The target is a carrier domain-containing protein from Streptomyces, possibly one domain of a longer chain: MTPPQSLDDDAGDIMATQLAQAWHMTFGTPPDESSNFYEAGGQSIDAARMASAAAQSLPQVEDLDAHLMTSLLNEERWADVVRSGREFIAQSPRDPDLGTAG
The binder is a nanobody, and this starting sequence is the first baseline: QVQLQESGGGLVQPGGSLRLSCAASGRISNIISSSWFRQAPGKEREFVAVAVERRGKTFYADSVQGRFTVSRDDAKNTVYLQMNSLKPEDTAVYYCAITGRDERGRYRVYWGQGTQVTVSS

Computed backbone of the complex, before any changes:
């Protein structure tokens, strides 16, 4: 069973949107699926700042800022950053013991 | 279950050095990054340094660049922060964080409890 679609999908959508806006503000152009943080000219302080900005919209997702910072610095492509962020959000134990719901 | 514990903090004079250690109580088999953050009283937690394992790269906040070095000893399961040329503005509680996957493949961020660094004459 998958988690309730609207809750996790909404959070993932918010994360992706906020992170893309932070990317746009930092680099002057929106990311596309193949955008690479280092090729765009990103530095570690940018990754920390961008991750923090995106995570502020989802304070209920513990440690999201640390995860997104790591992902920006680790992943080759924007698509992979977004995918890992959605995976992080979806794995939350917010309802891990709801049982077999779904 | 895995817990991180920082050590090596203390009182040091300006210009001095400290080496912080961060030991994990258990194995973290898929480490992605090892980071240091710090928090001074009344301020938000701020990024200090990160080592990204897969890329073999380290990154630093502008305020510590050239003075601090992050490293990891895999055999000892320990992350280090060498802090040189310390300044009063480096005074803070320092926290280590490790991002990785647990044995079930889920992303985890592990935090230490913090160690106080005080730079004062």
């Amino acid at each position: 069973m998958t988690p309730p679609q609207s809750l996790d999908d909404d959070a993932g959508d918010i994360m992706a949107t906020q992170l893309a806006q932070a990317w746009h503000m930092t680099f002057g152009t929106p990311p596309d699926e193949s955008s690479n943080f280092y090729e765009a000219g990103g530095q570690s302080i940018d990754a920390a700042r961008m991750a923090s900005a995106a995570a502020q919209s989802l304070p209920q997702v513990e440690d999201l800022d640390a995860h997104l910072m790591t992902s920006l610095l680790n992943e080759e492509r924007w698509a992979d950053v977004v995918r890992s962020g959605r995976e992080f959000i979806a794995q939350s134990p917010r309802d891990p013991d709801l049982g077999t719901a779904g | 279950q895995v817990q991180l514990q920082e050590s090596g903090g203390g009182l040091v004079q300006p210009g001095g050095s400290l080496r912080l250690s961060c030991a994990a109580s258990g194995r973290i088999s898929n480490i992605i990054s090892s980071s240091w953050f710090r928090q001074a009283p009344g301020k938000e937690r701020e990024f200090v340094a990160v080592a990204v394992e897969r890329r073999g790269k380290t990154f630093y906040a502008d305020s510590v660049q050239g003075r601090f070095t992050v490293s990891r000893d895999d055999a000892k399961n320990t992350v280090y922060l060498q802090m040189n040329s310390l300044k009063p503005e480096d005074t803070a509680v320092y926290y280590c964080a490790i991002t990785g996957r647990d044995e079930r493949g889920r992303y985890r961020v592990y935090w230490g409890q913090g160690t106080q660094v005080t730079v004062s004459s």
All structures and binding outcomes here are computed by a model, not measured. Residues are numbered sequentially along each chain.

Q: Evaluate how histidine in place of Arg54, asparagine in place of Arg55, valine in place of Arg108 and threonine in place of Val109 affect this binder compared with the baseline. In CDR2, Arg54 hydrogen-bonds to the backbone of the target's Asn74, while Arg55 packs on Tyr38, bonds to the backbone of Leu73 and Asn74, and forms a salt bridge with Glu76. In CDR3, Arg108 lies just within reach of the target's Gln91, and Val109 packs on Asp63 and Ala66.

A: It probably underperforms the baseline by a wide margin, so the baseline stands. The model gives no trustworthy pose, so new contacts can't be read. Losing Arg55's positive charge opposite Glu76 may contribute, but four edits came together.

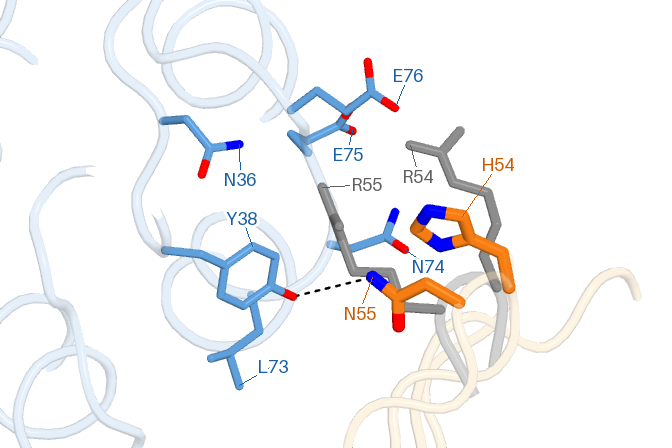
Asparagine in place of Arg55 and histidine in place of Arg54, near the target's Tyr38, Leu73, Asn74 and Glu76; old side chains are gray, new ones orange and target residues blue. These views use one predicted model apiece and draw its polar contacts as dashes; some don't hold up in repeat predictions, and the text doesn't count them.

Q: Were the binder to carry aspartate in place of Ser33, asparagine in place of Arg55 and isoleucine in place of Val109, how would it fare against the target relative to the baseline? Ser33, in CDR1, hydrogen-bonds to and packs on the target's Thr70. Arg55 and Val109 have the contacts just described.

A: Likely much worse, and the baseline is kept. Again the predicted pose is too uncertain to show what the new residues touch. Asn55 can't replace Arg55's charge near Glu76, which is one possible reason among three edits.

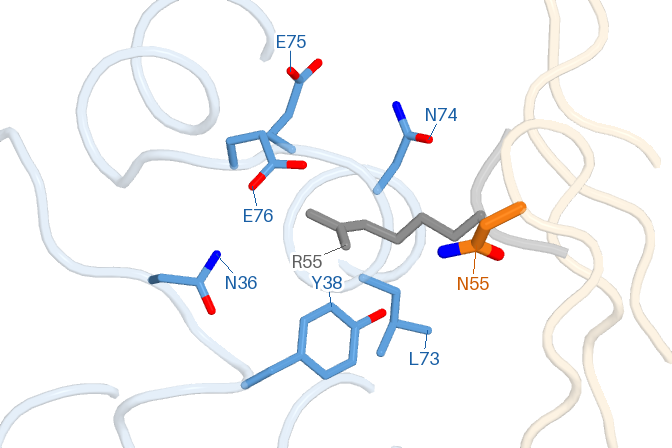
Asparagine in place of Arg55, laid onto the earlier design's pose, near the target's Tyr38, Leu73, Asn74 and Glu76.

Q: Label this variant as gain, loss or neutral with respect to binding: tyrosine in place of Ile32, aspartate in place of Thr99, serine in place of Arg104 and arginine in place of Tyr107. Ile32, in CDR1, packs on the target's Thr70 and Asn74. In CDR3, Thr99 packs on Thr70, Arg104 has no steady contact, and Tyr107 packs on His67, Ser84, Glu87 and Phe88 while its backbone bonds to Gln91.

A: Predicted loss, and a large one; the baseline is unchanged. No reliable pose emerges. Arg107 puts a charge where an aromatic ring packed against Phe88, which may be part of the cost.

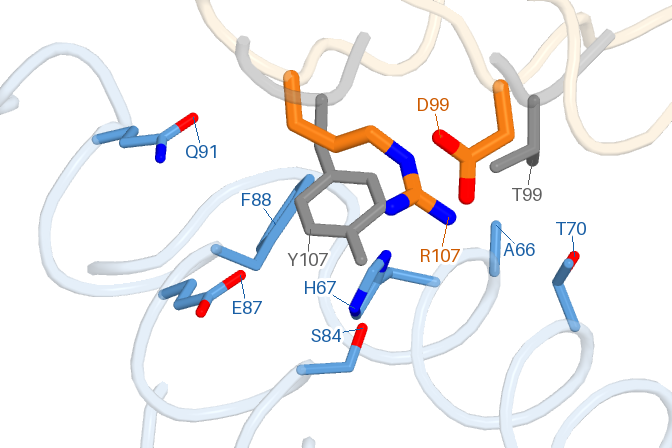
Arginine in place of Tyr107 and aspartate in place of Thr99, near the target's Ala66, His67, Thr70, Glu87 and Phe88.

Q: Can the variant with valine in place of Ile32, proline in place of Ser33, leucine in place of Gly105 and phenylalanine in place of Tyr107 out-bind the baseline? Gly105, in CDR3, only grazes the target's Glu87; the other three have the contacts already given.

A: No, it is predicted to fall far short, and the baseline remains. The new contacts can't be placed with confidence. Leu105 adds nonpolar bulk beside a charged glutamate, a plausible but unisolated problem.

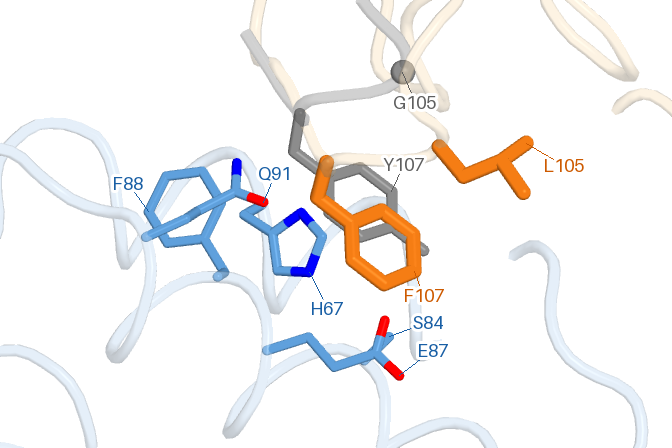
Phenylalanine in place of Tyr107 and leucine in place of Gly105, near the target's His67, Glu87, Phe88 and Gln91.

Q: Does the variant with valine in place of Ile32, glycine in place of Arg55 and valine in place of Arg106 retain less affinity for the target than the baseline? Ile32 packs on Thr70 and Asn74, Arg55 spans Tyr38 to Glu76, and Arg106, in CDR3, has marginal contact with Gln91.

A: Yes, it is predicted to retain far less, so it is set aside. The model can't settle on a pose. Glycine has no side chain to replace Arg55's salt bridge, though the other edits may matter as much.

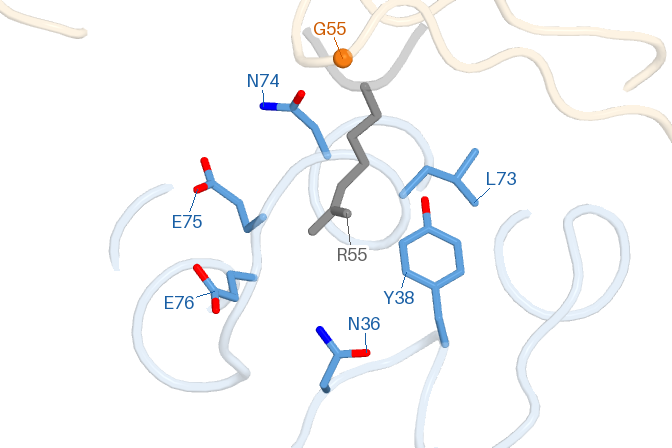
Glycine in place of Arg55, near the target's Tyr38, Leu73, Asn74 and Glu76.

Q: How do aspartate in place of Ser33, leucine in place of Val52, lysine in place of Arg101 and phenylalanine in place of Tyr107 look for binding? Val52, in CDR2, packs on the target's Leu73 and Asn74. Arg101, in CDR3, forms a salt bridge with Glu87. Ser33 bonds to Thr70, and Tyr107 covers the area around Phe88.

A: Poor; predicted binding deteriorates sharply, and the baseline holds. There is no dependable pose to compare. Lys101 keeps the positive charge, so lost charge there is not the explanation, and the cause stays open.

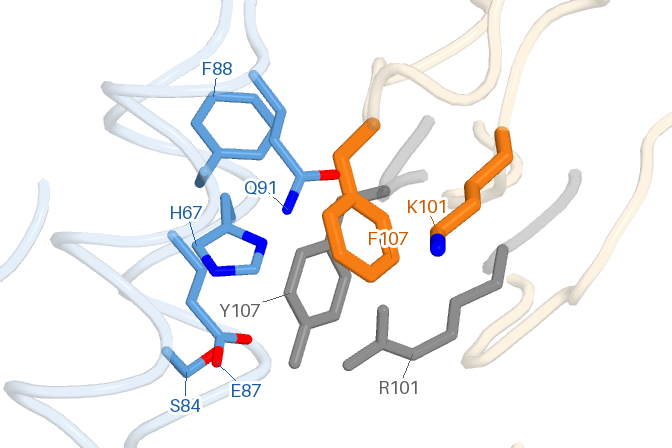
Phenylalanine in place of Tyr107 and lysine in place of Arg101, near the target's His67, Glu87, Phe88 and Gln91.

Q: Evaluate how glycine in place of Asn30, alanine in place of Ser33, glycine in place of Arg55 and leucine in place of Tyr107 affect this binder compared with the baseline. Asn30, in CDR1, has no steady target contact; Ser33, Arg55 and Tyr107 have the contacts described above.

A: It probably underperforms the baseline by a wide margin and is not carried forward. The pose is unreliable, so nothing shows which of the four edits is to blame.

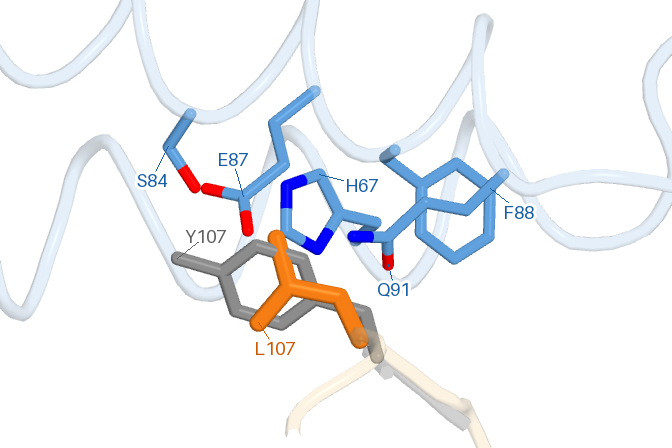
Leucine in place of Tyr107, near the target's His67, Ser84, Glu87, Phe88 and Gln91.

Q: Were the binder to carry leucine in place of Val52, arginine in place of Lys57, glutamate in place of Thr99 and leucine in place of Tyr107, how would it fare relative to the baseline? Val52 packs on Leu73 and Asn74, Lys57 in CDR2 touches nothing steadily, Thr99 packs on Thr70, and Tyr107 packs around Phe88.

A: Likely better, and this variant becomes the baseline. Leu52 keeps both of Val52's contacts, and Arg57 just reaches the target's Tyr38. Leu107 keeps Glu87, Phe88 and the backbone bond to Gln91. Glu99 now hydrogen-bonds to His67, a polar pairing that may help, although Ile32 and Val50 lose packing elsewhere.

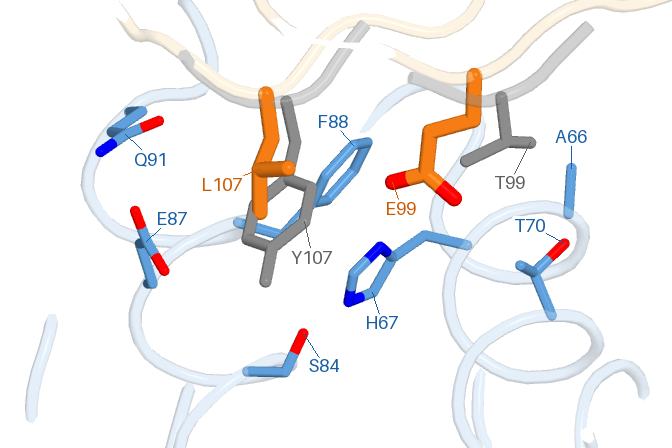
Leucine in place of Tyr107 and glutamate in place of Thr99, near the target's Ala66, His67, Thr70, Glu87 and Phe88.

Q: Label this variant as gain, loss or neutral: glycine in place of Asn30, methionine in place of Ser34 and serine in place of Glu103. The first two are in CDR1 and the third in CDR3, and none has a steady target contact.

A: Predicted loss, so the baseline stays. The new residues don't touch the target steadily either, and the contacts offer no explanation.

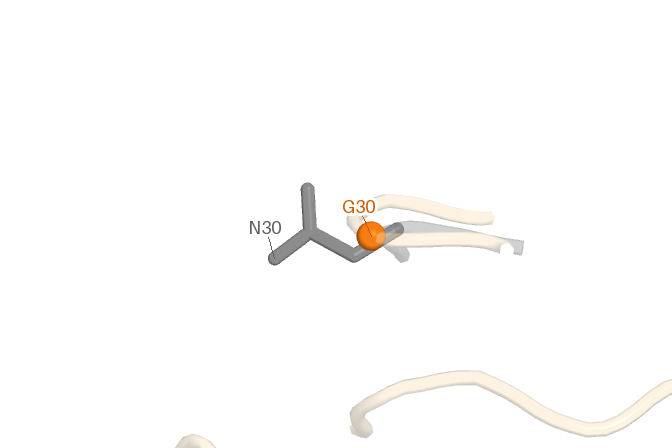
Glycine in place of Asn30, with no target residue close enough to be drawn.

Q: Can the variant with phenylalanine in place of Arg55, lysine in place of Arg57, tryptophan in place of Leu107 and leucine in place of Val109 out-bind the baseline? In this baseline Arg55 bonds only to the backbone of Asn74, its salt bridge with Glu76 gone. Arg57 brushes Tyr38, Leu107 packs on Glu87 and Phe88, and Val109 packs on Asp63 and Phe88.

A: No, it is predicted to fall short, and the baseline is retained. Trp107 gains packing on His67 and Gln91, but Phe55 and Lys57 make no steady contact. Leu109 loses Phe88, and Arg106 loses Gln91. Those packing losses may outweigh the tryptophan's extra reach.

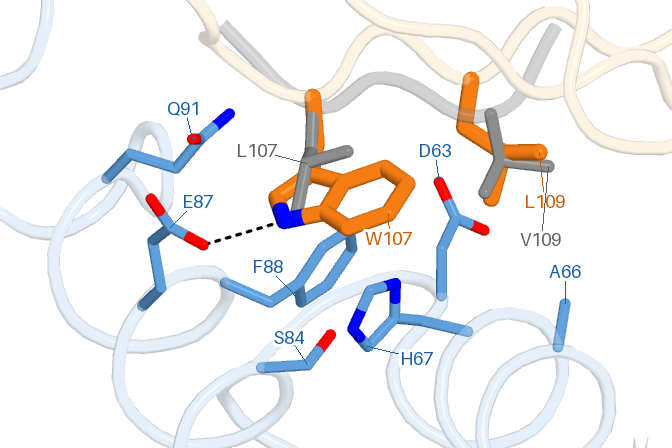
Tryptophan in place of Leu107 and leucine in place of Val109, near the target's Asp63, His67, Glu87, Phe88 and Gln91.

Q: Does the variant with phenylalanine in place of Ser29, glycine in place of Ser33 and glycine in place of Arg55 retain less affinity than the baseline? Ser29, in CDR1, has no steady contact; Ser33 bonds to Thr70, and Arg55 to the backbone of Asn74.

A: No, it is predicted to hold more, and it becomes the baseline. Yet none of the three new residues touches the target steadily, and two hydrogen bonds disappear. The contacts don't explain the gain.

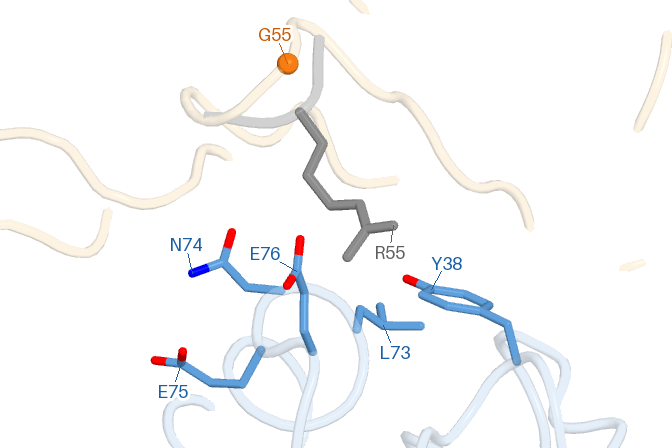
Glycine in place of Arg55, near the target's Tyr38, Leu73, Asn74 and Glu76.

Q: How do tyrosine in place of Phe59, lysine in place of Leu107 and lysine in place of Val109 look for binding? Phe59, in CDR2, packs on the target's Tyr38 and Leu73. Leu107 and Val109 both pack on Phe88.

A: Poor; predicted binding drops steeply, and the baseline is unchanged. No pose is firm enough to interpret. Two charged lysines replacing nonpolar residues beside Phe88 are a likely cost.

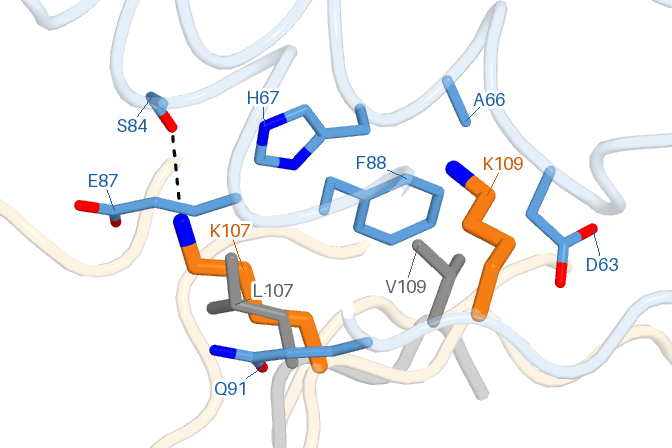
Lysine in place of Leu107 and of Val109, near the target's Asp63, His67, Glu87 and Phe88.

Q: Evaluate how serine in place of Leu52, leucine in place of Arg54 and leucine in place of Arg101 affect this binder compared with the baseline. Leu52 packs on Leu73 and Asn74. Arg54 bonds to the backbone of Asn74 and now forms a salt bridge with Glu76, while Arg101 pairs with Glu87.

A: It probably underperforms the baseline by a wide margin and is dropped. The modelled pose can't be trusted. Leu101 can't form a salt bridge with Glu87, one likely contributor.

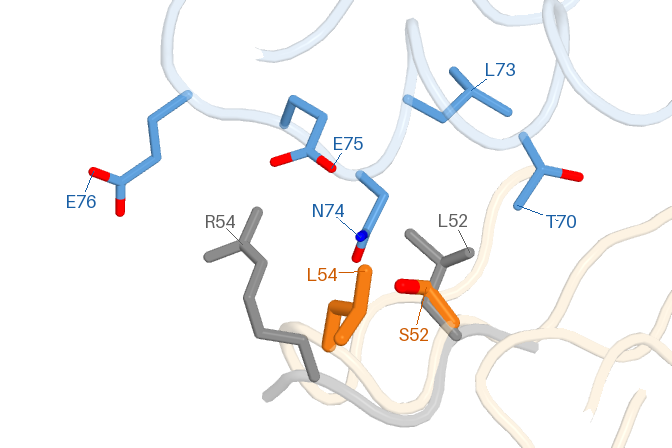
Serine in place of Leu52 and leucine in place of Arg54, laid onto the earlier design's pose, near the target's Leu73, Asn74 and Glu76.

Q: Were the binder to carry phenylalanine in place of Glu99, lysine in place of Arg101 and phenylalanine in place of Arg106, how would it fare relative to the baseline? Glu99 bonds to His67, Arg101 pairs with Glu87, and Arg106 packs on Gln91.

A: Likely far worse, so the baseline stays. Phe99 packs on Ala66 and Thr70 instead of His67, and Phe106 keeps Gln91. Lys101 has no steady contact, so the lost salt bridge with Glu87 is a plausible reason.

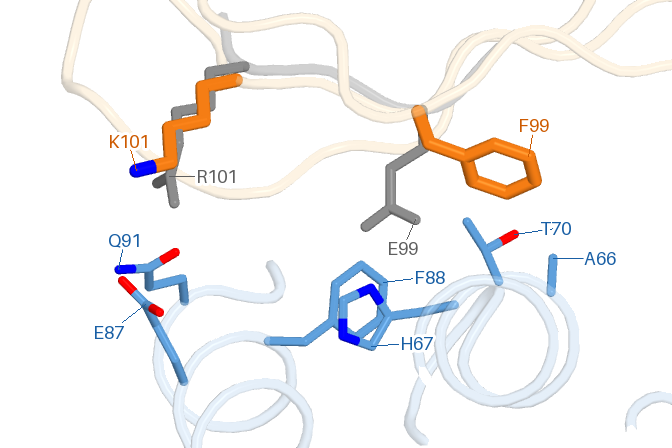
Phenylalanine in place of Glu99 and lysine in place of Arg101, near the target's Ala66, His67, Thr70 and Glu87.

Q: Label this variant as gain, loss or neutral: valine in place of Leu52, valine in place of Arg54 and asparagine in place of Glu99. Leu52 packs on Leu73 and Asn74, Arg54 bonds to Asn74 and pairs with Glu76, and Glu99 bonds to His67.

A: Predicted gain, and this variant becomes the baseline. Val52 keeps its predecessor's contacts. Val54 gives up the salt bridge but packs on Asn74 and Glu76, with a backbone bond to Asn74. Asn99's side chain bonds to the backbone of Ala66 and packs on Thr70. This mix of nonpolar packing and polar pairing may suit the surface, but no single edit can be credited.

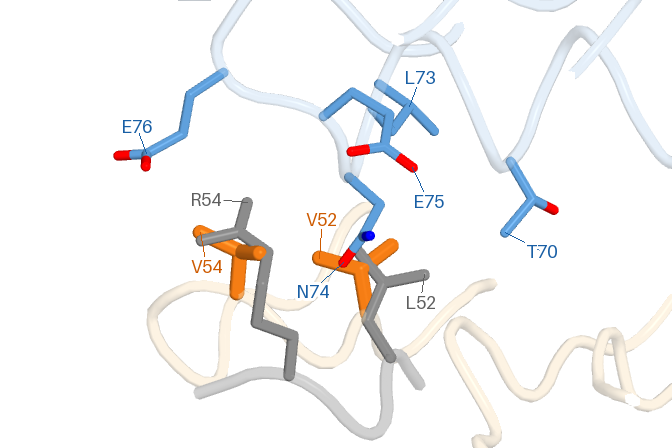
Valine in place of Arg54 and of Leu52, near the target's Thr70, Leu73, Asn74 and Glu76.

Q: Can the variant with asparagine in place of Ile32, lysine in place of Arg57 and leucine in place of Gly105 out-bind the baseline? Ile32 packs on Thr70, Arg57 packs on Tyr38, and Gly105 skims Glu87 and Gln91.

A: No, it is predicted to fall far short, and the baseline remains. Asn32 has only fleeting contact with Thr70 and Asn74, Lys57 still packs on Tyr38, and Leu105 merely grazes Gln91. Replacing nonpolar Ile32 with a polar residue may weaken packing, though contacts gained elsewhere leave the size of the drop unexplained.

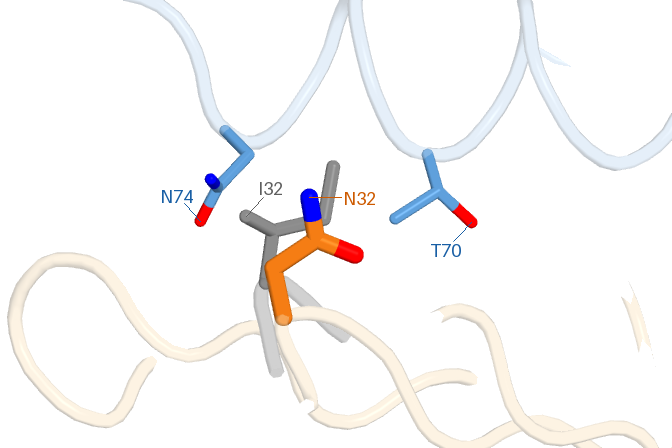
Asparagine in place of Ile32, near the target's Thr70 and Asn74.

Q: Does the variant with asparagine in place of Val54, tyrosine in place of Asn99, asparagine in place of Arg106 and glutamate in place of Leu107 retain less affinity than the baseline? Val54 packs on Asn74 and Glu76, Asn99 bonds to the backbone of Ala66, Arg106 packs on Gln91, and Leu107 packs on Glu87 and Phe88.

A: Yes, it is predicted to retain far less, and the baseline is kept. The pose is too doubtful to read. Glu107 would bring a negative charge near the target's own Glu87, a likely source of repulsion.

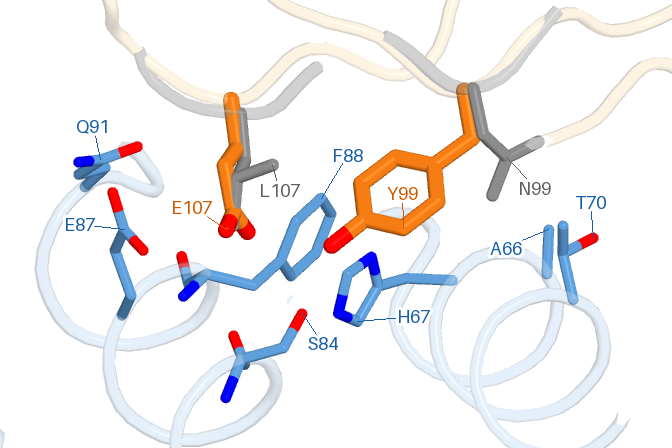
Glutamate in place of Leu107 and tyrosine in place of Asn99, laid onto the earlier design's pose, near the target's Ala66, Thr70, Glu87 and Phe88.

Q: How do aspartate in place of Glu53, tyrosine in place of Phe59 and serine in place of Arg106 look for binding? Glu53, in CDR2, makes a backbone bond to Asn74; Phe59 packs on Tyr38 and Leu73, and Arg106 on Gln91.

A: Unremarkable, with predicted binding about unchanged, so the baseline stays. Asp53 and Ser106 keep their predecessors' contacts. Tyr59 loses Tyr38 but adds a hydrogen bond to the backbone of Leu73, and the two may offset each other.

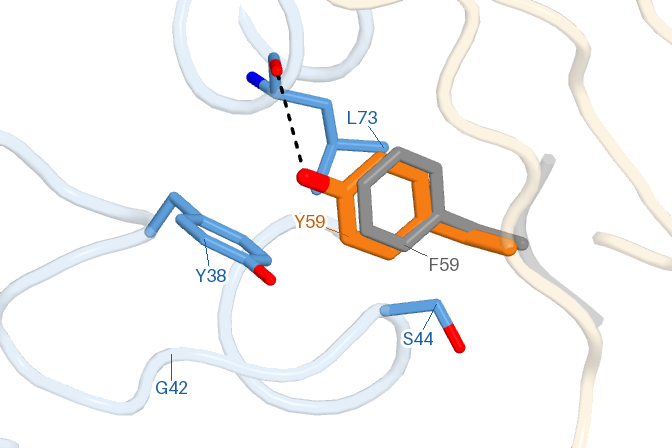
Tyrosine in place of Phe59, near the target's Tyr38, Ser44 and Leu73.

Q: Evaluate how asparagine in place of Val54, histidine in place of Arg57 and tyrosine in place of Phe59 affect this binder compared with the baseline. Val54 packs on Asn74 and Glu76, Arg57 on Tyr38, and Phe59 on Tyr38 and Leu73.

A: It probably matches the baseline, which is retained. Asn54 keeps the backbone bond to Asn74 and adds one from its side chain to that residue's backbone, but loses Glu76. His57 has no steady contact, and Tyr59 keeps only Leu73. The added polar bond may compensate for the lost packing.

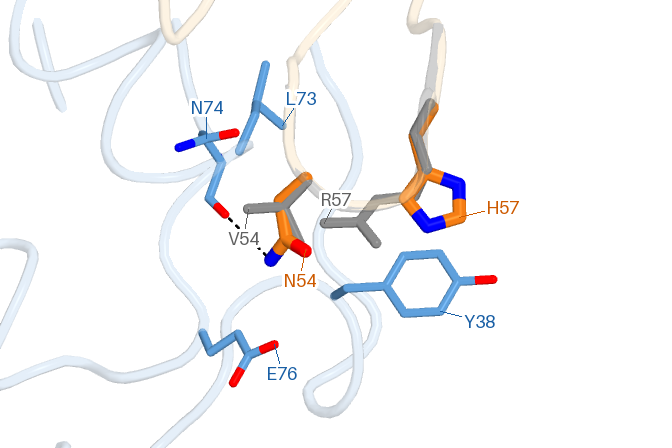
Asparagine in place of Val54 and histidine in place of Arg57, near the target's Tyr38, Leu73, Asn74 and Glu76.

The best design overall is the variant that brought in Val52, Val54 and Asn99, predicted to bind far better than the starting nanobody: QVQLQESGGGLVQPGGSLRLSCAASGRIFNIIGSSWFRQAPGKEREFVAVAVEVGGRTFYADSVQGRFTVSRDDAKNTVYLQMNSLKPEDTAVYYCAINGRDERGRLRVYWGQGTQVTVSS

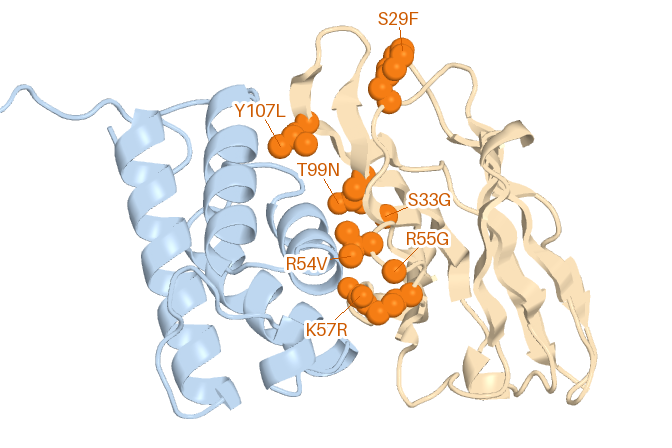
The whole final complex, with the target pale blue, the binder pale orange and the side chains that differ from the start shown as orange spheres.

Q: What does this target want from a binder?

A: Most edits came in groups, so these are leanings rather than rules. The predictions favor arginine at 101, facing the target's Glu87: both lysine and leucine appear there only in much weaker variants. They favor nonpolar side chains at 107 and 109, near Phe88. Leucine at 107 is in the best design, though it also appears in a failed variant, while arginine, lysine and glutamate there all accompany large losses. Valine at 109 was never replaced without a predicted loss.

At 52, valine or leucine suits Leu73 and Asn74, whereas serine appears only in a failure. Isoleucine at 32 is the safest choice near Thr70. Position 99 seems to reward a polar side chain that finds a partner, such as asparagine with the backbone of Ala66; aspartate, phenylalanine and tyrosine all came with large losses. Position 54 accepts valine or asparagine beside Asn74, and 59 accepts phenylalanine or tyrosine against Leu73. Glycine at 55 depends on context, failing in early variants but present in the best design.

The framework contacts, including Arg45 with Asp65, Phe37 and Phe47 with Met69, and Trp111 with Asp63, were never varied, so keeping them is the cautious choice. What to avoid, on these predictions, is charge at 107 or 109, leucine at 105, and the loss of Arg101.